The target is an alpha/beta fold hydrolase from Bacillota.

Target sequence: MIEEMIELDHIGINVRYSLNDKSVVLFLHFSGGNLNMWEGILPQFQNKYGIIVPDFRGHGKSDKPLTGYHIDDMANDIYLLLEKLNVKRCHIVGSSMGAEIGLSLAASHPRARPIPHM

Starting nanobody, numbered sequentially along the chain: QVQLQESGGGLVQPGGSLRLSCAASGSDISTNFVGWYRQAPGKQREPVAISLPGGQTNYAEPVKGRFTISRDNAQNKVYLQMNSLKPEDTAVYYCWLFEFSRPKDSWGQGTQVTVSS

A model of the two together, with the target as the first chain:
Amino acid sequence: MIEEMIELDHIGINVRYSLNDKSVVLFLHFSGGNLNMWEGILPQFQNKYGIIVPDFRGHGKSDKPLTGYHIDDMANDIYLLLEKLNVKRCHIVGSSMGAEIGLSLAASHPRARPIPHM
Amino acid sequence: QVQLQESGGGLVQPGGSLRLSCAASGSDISTNFVGWYRQAPGKQREPVAISLPGGQTNYAEPVKGRFTISRDNAQNKVYLQMNSLKPEDTAVYYCWLFEFSRPKDSWGQGTQVTVSS
């Protein structure tokens, strides 16, 4: 898996990812968390799926702007990340805040499909 | 209901210091976004400092190195330490809290800071 900062419109987002010709799963962390929360689960997915695991703005190694922390702002970051990675369809696994952002992303961008993580 | 009450504003000479306090009730600040905004006469309200749920902070460029935001989660309070104050810092300062899971911005009534000789 690769981990790098990807520059979006005026914001850098840290992301850990491994893409292949298989279906893609996007993992979205909870408020106050970071991409490392998924470390224990990722091995089960790595050989079966493409994987994208970002740090949201204000979290982990991503940029921490003064504003833009509403659901729609954060969903737009993820949308732009998917465009940069040339990912047109994905399944979404989100925890709490990540689940809400995943729903907003799916509502705005119908090819992203949330799988709510309870 | 979330209520935010600012205190600690006042008149201070250039180069002086003030510490603003914000007492929050009706929500636990430990899991929320908190911060300070300011509004000078005739200008729009602008962000000054933010404290993120993960404990990291950020500041507007004009105040970096002079202002420090902090939290006291046990007392449910947010602070803004303002050092090396300049006349340009004169504004009403507002405490801000954002509850992501119920998406709701909450604002205090503001405290006046005046930096003048």

Every structure and outcome here is a computed prediction, and none is a laboratory measurement.

## Step 1: Tyr59Ile

How does predicted affinity change with Tyr59Ile, in the binder's CDR2 loop?

Result: It falls. The substitution trades an aromatic ring for a branched aliphatic side chain, but neither design settles into a reliable pose, so contacts cannot explain the drop. The starting design remains the current lead.

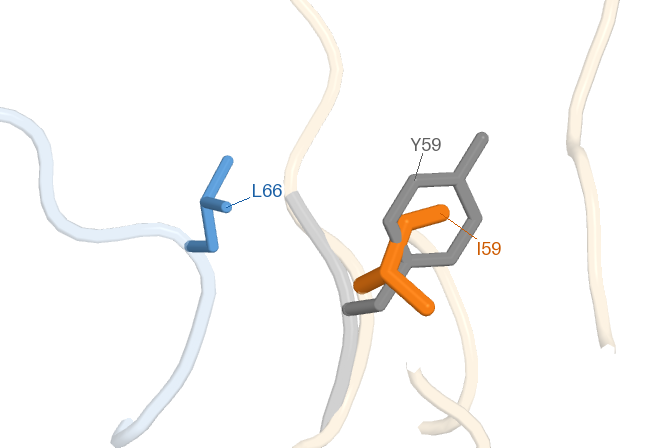
Tyr59Ile near target Leu66, with the old binder laid onto the new pose; in close-ups the old side chain is gray, the new one orange and target residues blue. Here and below, any dashes link polar atoms that lie close in one sampled model; the text counts only contacts that most of the models share.

## Step 2: Pro103Asp

Is the Pro103Asp variant, altered in CDR3, predicted to bind worse than the current lead?

Result: No, better. A credible pose appears, with binder Asp103 resting against target His70. Removing proline may free the loop to adopt a useful shape, and a carboxylate is a reasonable neighbour for histidine. This variant becomes the current lead.

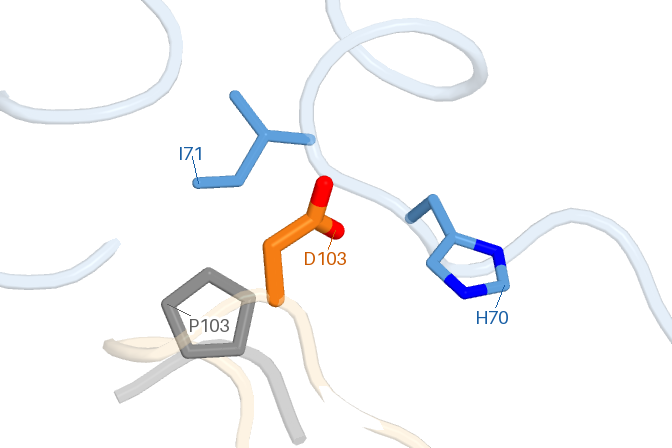
Pro103Asp with target His70 and Ile71.

## Step 3: Phe100Leu

Does Phe100Leu, also in CDR3, give tighter predicted binding?

Result: No, it is about as tight. Binder Phe100 lies against target Ile71, Met74, Met97, Glu100 and Ile101, a largely hydrophobic helical patch. The smaller leucine keeps only Met97 of these but reaches target Ser31, while binder Asp103 gains a hydrogen bond to target His70. Gains and losses may cancel, and Phe100 stays.

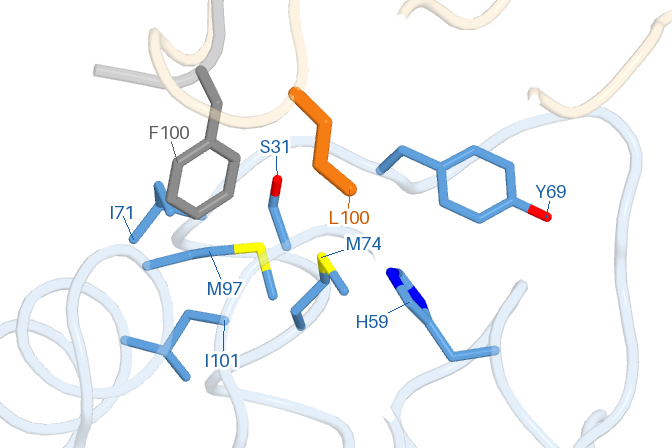
Phe100Leu with target Ser31, Ile71, Met74, Met97 and Ile101.

## Step 4: Gln56Leu

Does Gln56Leu, in CDR2, reduce the binder's predicted hold on the target?

Result: Yes, greatly. Binder Gln56 lies along target Lys64 and hydrogen-bonds to it. Leucine cannot make that bond, and the variant has no dependable pose, which suggests that the lysine needs a polar partner. The substitution is dropped.

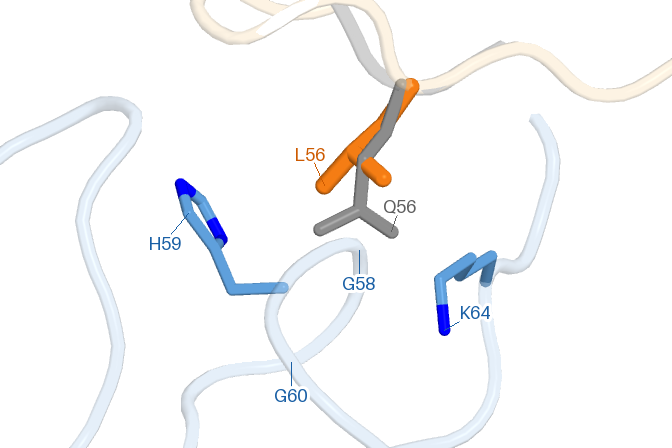
Gln56Leu with target Gly58, His59 and Lys64.

## Step 5: Gln56Asp and Phe100Tyr

Do Gln56Asp in CDR2 and Phe100Tyr in CDR3 make the binder less effective in the prediction?

Result: No, far more effective. Binder Asp56 still lies against target Lys64, but a salt bridge replaces the neutral hydrogen bond. Binder Tyr100 keeps target Met97, gives up the rest of phenylalanine's patch, meets Ser31 and, now bearing a hydroxyl, hydrogen-bonds to Ser96.

In CDR1, the backbone of binder Thr31 gains a hydrogen bond to target Ser31, and binder Phe33 gains contact with target His59 and Met97. Binder Asp103 stops resting on target His70. Either substitution could drive the improvement, and both enter the current lead.

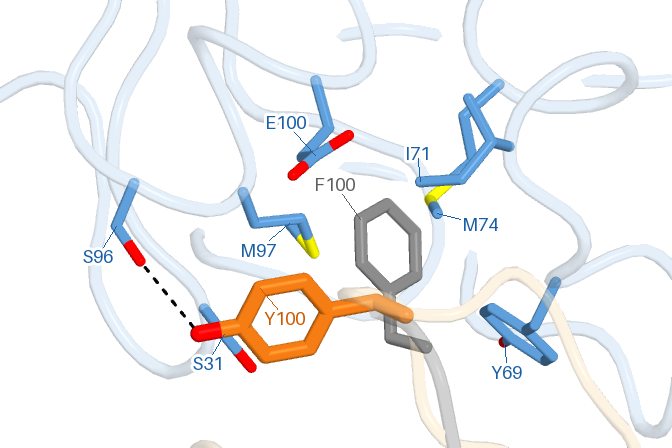
Phe100Tyr with target Ser31, Ser96 and Met97.

## Step 6: Gly54Asn and Asn58Met

True or false: with Gly54Asn and Asn58Met in CDR2, the binder is predicted to outperform the current lead?

Result: False, it does far worse and loses its defined pose. Binder Gly54 only grazes target Gly32, while binder Asn58 hydrogen-bonds to the backbone of target Lys64. Methionine lacks the amide for that bond, and replacing glycine may strain the loop. The two effects cannot be separated, and neither substitution is kept.

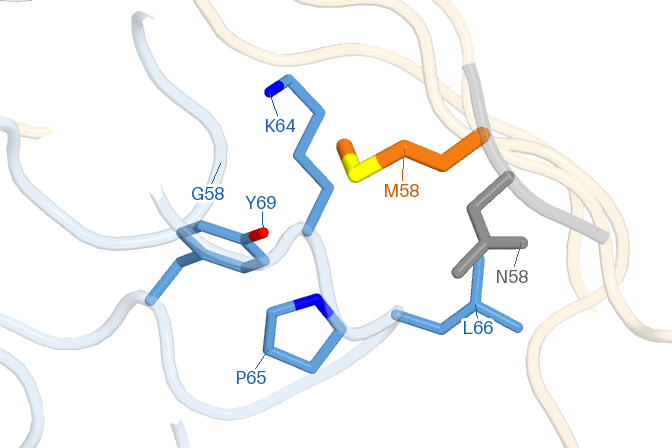
Asn58Met with target Lys64, Pro65 and Leu66.

## Step 7: Ile50Met

What happens to predicted affinity with Ile50Met, in CDR2?

Result: It falls sharply. Both side chains sit against target Leu66 and Tyr69, so the contacts do not account for the loss. Perhaps the stiff, branched isoleucine fits this hydrophobic spot more snugly than flexible methionine. Ile50 stays.

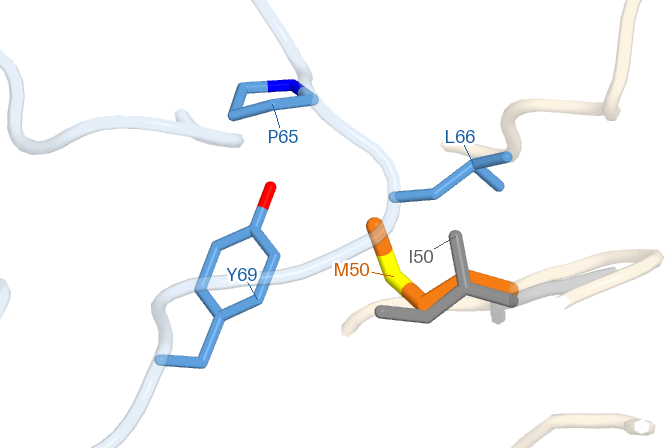
Ile50Met with target Pro65, Leu66 and Tyr69.

## Step 8: Leu52Trp

Is the Leu52Trp variant, another CDR2 change, expected to be a worse binder?

Result: Yes, much worse. Binder Leu52 nestles among target Gly58, Lys64 and Tyr69, whereas the tryptophan variant finds no convincing placement. The space probably cannot accommodate so large a ring system, and Leu52 is retained.

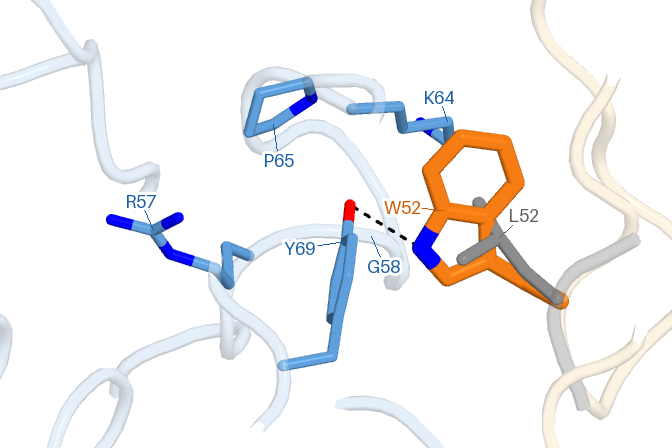
Leu52Trp with target Gly58, Lys64 and Tyr69.

## Step 9: Thr31Gly

With Thr31Gly in CDR1, is the binder predicted to bind more tightly?

Result: Yes, more tightly. Binder residue 31 hydrogen-bonds to target Ser31 through its backbone both before and after, so the bond needs no side chain. The unchanged contact does not explain the gain, though glycine may let the loop sit more comfortably. Gly31 joins the current lead.

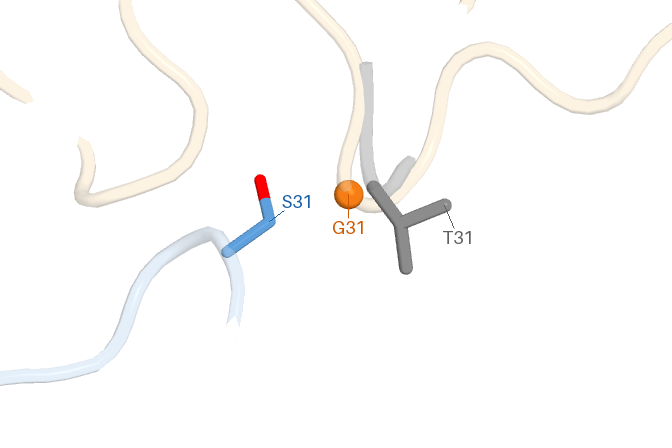
Thr31Gly with target Ser31.

## Step 10: Gly31Val

Does Gly31Val, at the same CDR1 position, loosen the modelled hold?

Result: Yes, the hold is reduced. The backbone hydrogen bond to target Ser31 survives again. Valine and threonine both branch close to the backbone and both trail glycine, which suggests that bulk or restricted flexibility is the cost, whatever the polarity. Gly31 stays.

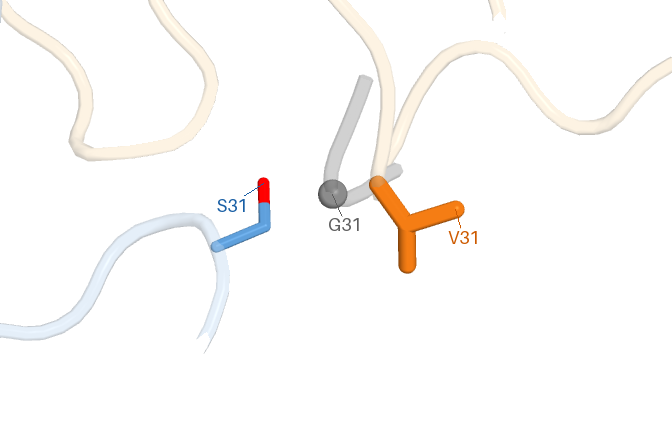
Gly31Val with target Ser31.

## Step 11: Leu52Glu and Tyr100Arg

Are Leu52Glu in CDR2 and Tyr100Arg in CDR3 predicted to make the binder less effective?

Result: Yes, far less effective, with no reliable pose. Glutamate puts a charge where binder Leu52 meets target Gly58, Lys64 and Tyr69. Arginine puts another where binder Tyr100 touches target Ser31 and Met97 and bonds to Ser96. Burying either charge could be costly, and both substitutions are discarded.

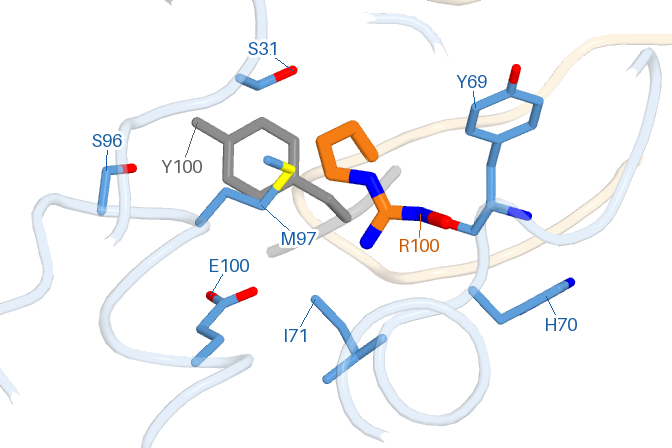
Tyr100Arg with target Ser31, Ser96 and Met97.

## Step 12: Ser101Pro and Asp103Asn

True or false: Ser101Pro with Asp103Asn, both in CDR3, beats the current lead in predicted binding?

Result: False, it underperforms. Binder residue 101 only brushes target Glu100 either way. In the current lead, binder Asp103 lies against target Ile71 and hydrogen-bonds to its backbone, and asparagine does the same.

The differences lie elsewhere. Binder Tyr100 leaves target Ser31 and Ser96 to touch Ile71 and bond to the backbone of Tyr69, and binder Phe33 loses target Met97. Either proline's rigidity or the lost charge might cause this rearrangement. Neither substitution is kept.

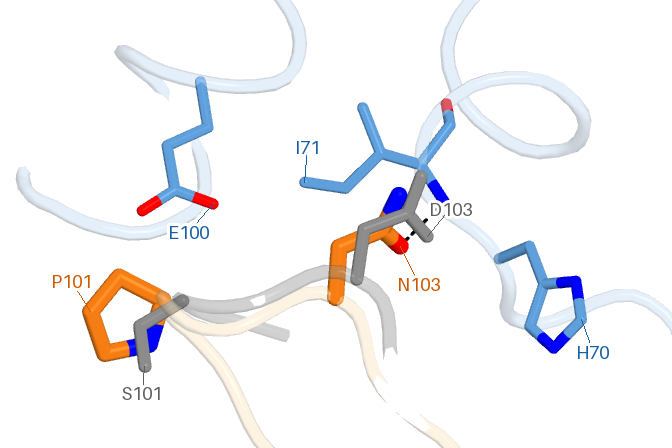
Asp103Asn and Ser101Pro with target His70, Ile71 and Glu100.

## Step 13: Phe33Tyr and Leu52Glu

How does predicted affinity respond to Phe33Tyr in CDR1 together with Leu52Glu in CDR2?

Result: It drops steeply, and the pose becomes uncertain. Binder Phe33 sits against target His59, Tyr69 and Met97, and binder Leu52 shares Tyr69 while also touching Gly58 and Lys64. Both substitutions add polarity to this close-fitting region. Glu52 is a suspect, since step 11 also loses its pose, but it is not tested alone. The current lead is unchanged.

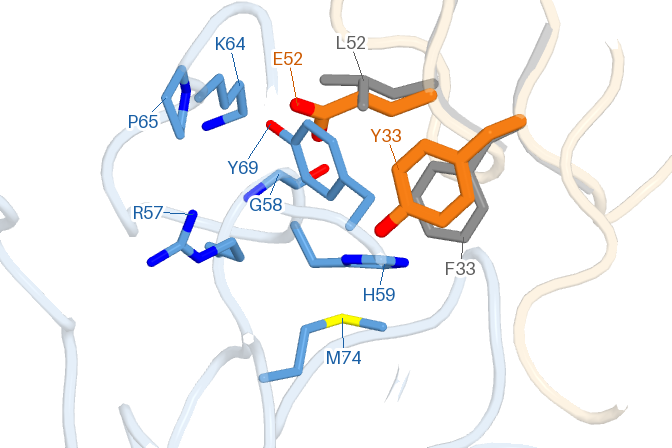
Phe33Tyr and Leu52Glu, with the variant laid onto the earlier design's pose, near target Gly58, His59, Lys64 and Tyr69.

## Step 14: Phe33Tyr and Asp105Glu

Is a variant with Phe33Tyr in CDR1 and Asp105Glu in CDR3 predicted to bind worse?

Result: Yes, worse. Binder Tyr33 keeps target His59 and Tyr69 but loses Met97. Binder Glu105, like aspartate, touches and hydrogen-bonds to target His70, and binder Asp103 gains a bond to that histidine. The lost methionine contact may matter, though the longer acid could also contribute. Because the pose survives with Tyr33, suspicion for step 13 falls further on Glu52. Both substitutions are dropped.

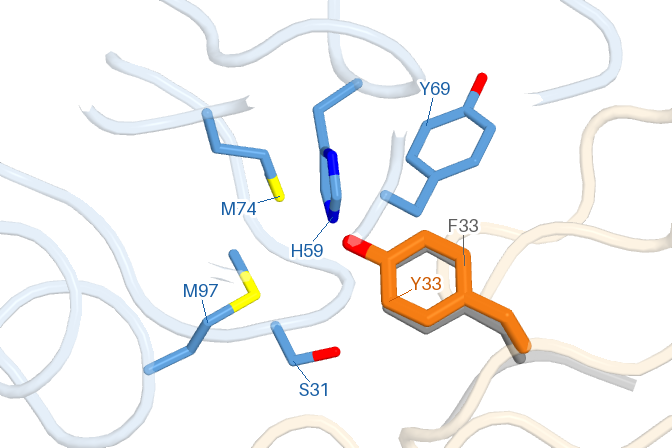
Phe33Tyr with target His59, Tyr69 and Met97.

## Step 15: Phe98Trp

Does Phe98Trp, in CDR3, tighten predicted binding?

Result: No, it stays about the same. Binder Phe98 lies against target Tyr69 and His70, and tryptophan extends that contact to Ile71 and Met74. Meanwhile, binder Tyr100 touches target Ser96 and Glu100 but loses its hydrogen bond to Ser96. The extra packing may simply offset the lost bond, and Phe98 stays.

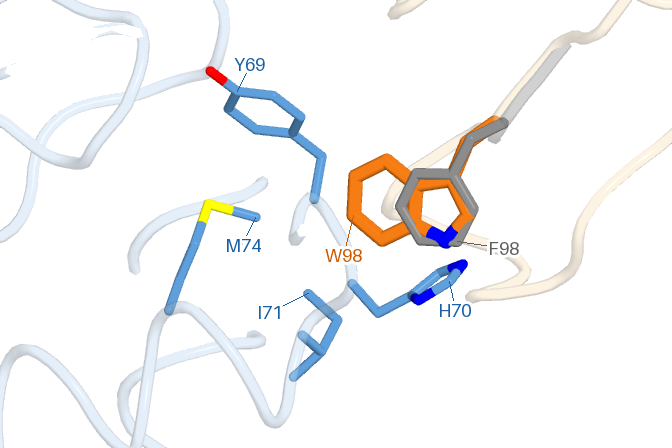
Phe98Trp with target Tyr69, His70, Ile71 and Met74.

## Step 16: Tyr59Glu and Phe98Tyr

Do Tyr59Glu in CDR2 and Phe98Tyr in CDR3 weaken the computed hold?

Result: No, it becomes firmer. Binder residue 59 makes only glancing contact with target Leu66 before and after. Binder Tyr98 keeps the ring against target Tyr69 and His70 and adds a hydrogen bond to the backbone of Ile71, while binder Asp103 loses its bond and packing there. The new hydroxyl is a plausible source of the gain, but Glu59 may contribute. Both enter the current lead.

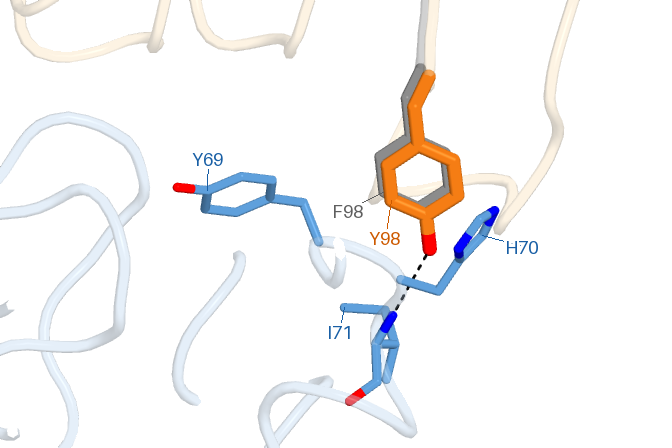
Phe98Tyr with target Tyr69, His70 and Ile71.

## Step 17: Pro53Ala

Does Pro53Ala, in CDR2, make the binder less effective as modelled?

Result: Yes, less effective. Binder Pro53 rests on target Gly32, whereas alanine touches target Ser31 instead. Proline's ring may both brace the loop and fit closely against the exposed glycine backbone. Pro53 stays.

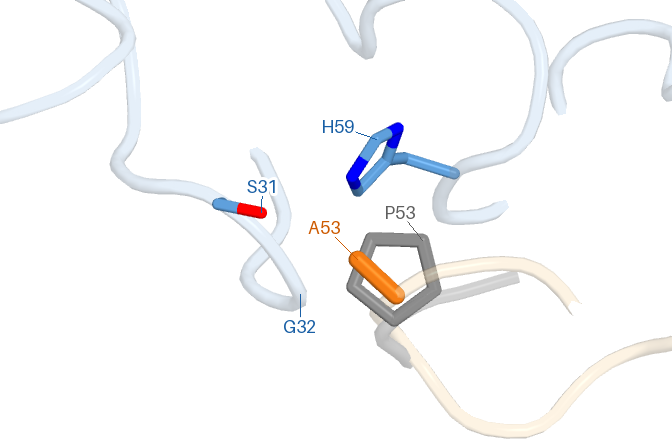
Pro53Ala with target Ser31, Gly32 and His59.

## What the target wants

The best design overall comes from step 16 and carries Thr31Gly, Gln56Asp, Tyr59Glu, Phe98Tyr, Phe100Tyr and Pro103Asp. It is predicted to bind far better than the start, with a well-defined interface.

Final sequence: QVQLQESGGGLVQPGGSLRLSCAASGSDISGNFVGWYRQAPGKQREPVAISLPGGDTNEAEPVKGRFTISRDNAQNKVYLQMNSLKPEDTAVYYCWLYEYSRDKDSWGQGTQVTVSS

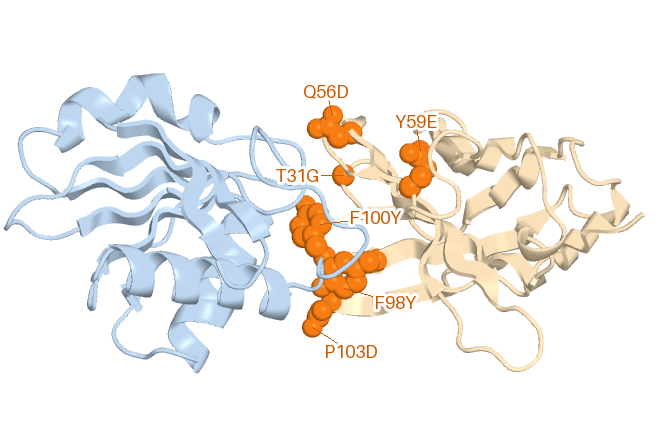
The final complex, with the target pale blue, the binder pale orange and side chains that differ from the start as orange spheres.

The predictions favor close-fitting hydrophobic residues around target Tyr69. Binder Ile50 and Leu52 pack there, as does Phe33, which also reaches target His59, Met74 and Met97. Alongside them, binder Pro53 covers target Gly32, and framework Pro47, which is never varied, meets target Leu66 and Thr67.

They also favor well-placed polar partners. Target Lys64 takes a salt bridge from binder Asp56 and a backbone hydrogen bond from Asn58, while target His70 pairs with binder Asp105. Tyrosines at binder positions 98 and 100 combine packing with hydrogen bonds, to the backbone of target Ile71 and to target Ser96 respectively. Glycine suits binder position 31, where the backbone makes the bond. Binder Asp103 accompanies the first credible pose but ends without a direct contact, so it may help by shaping CDR3.

In the binder, the predictions argue against methionine at 50, tryptophan at 52, alanine at 53, leucine at 56 and branched side chains at 31. Charges at 52 or 100, tyrosine at 33 and loss of the amide at 58 also look unfavorable, though that evidence comes only from paired substitutions. Extra bulk at 98 brings no predicted gain: fit and hydrogen-bond placement appear to matter more than size.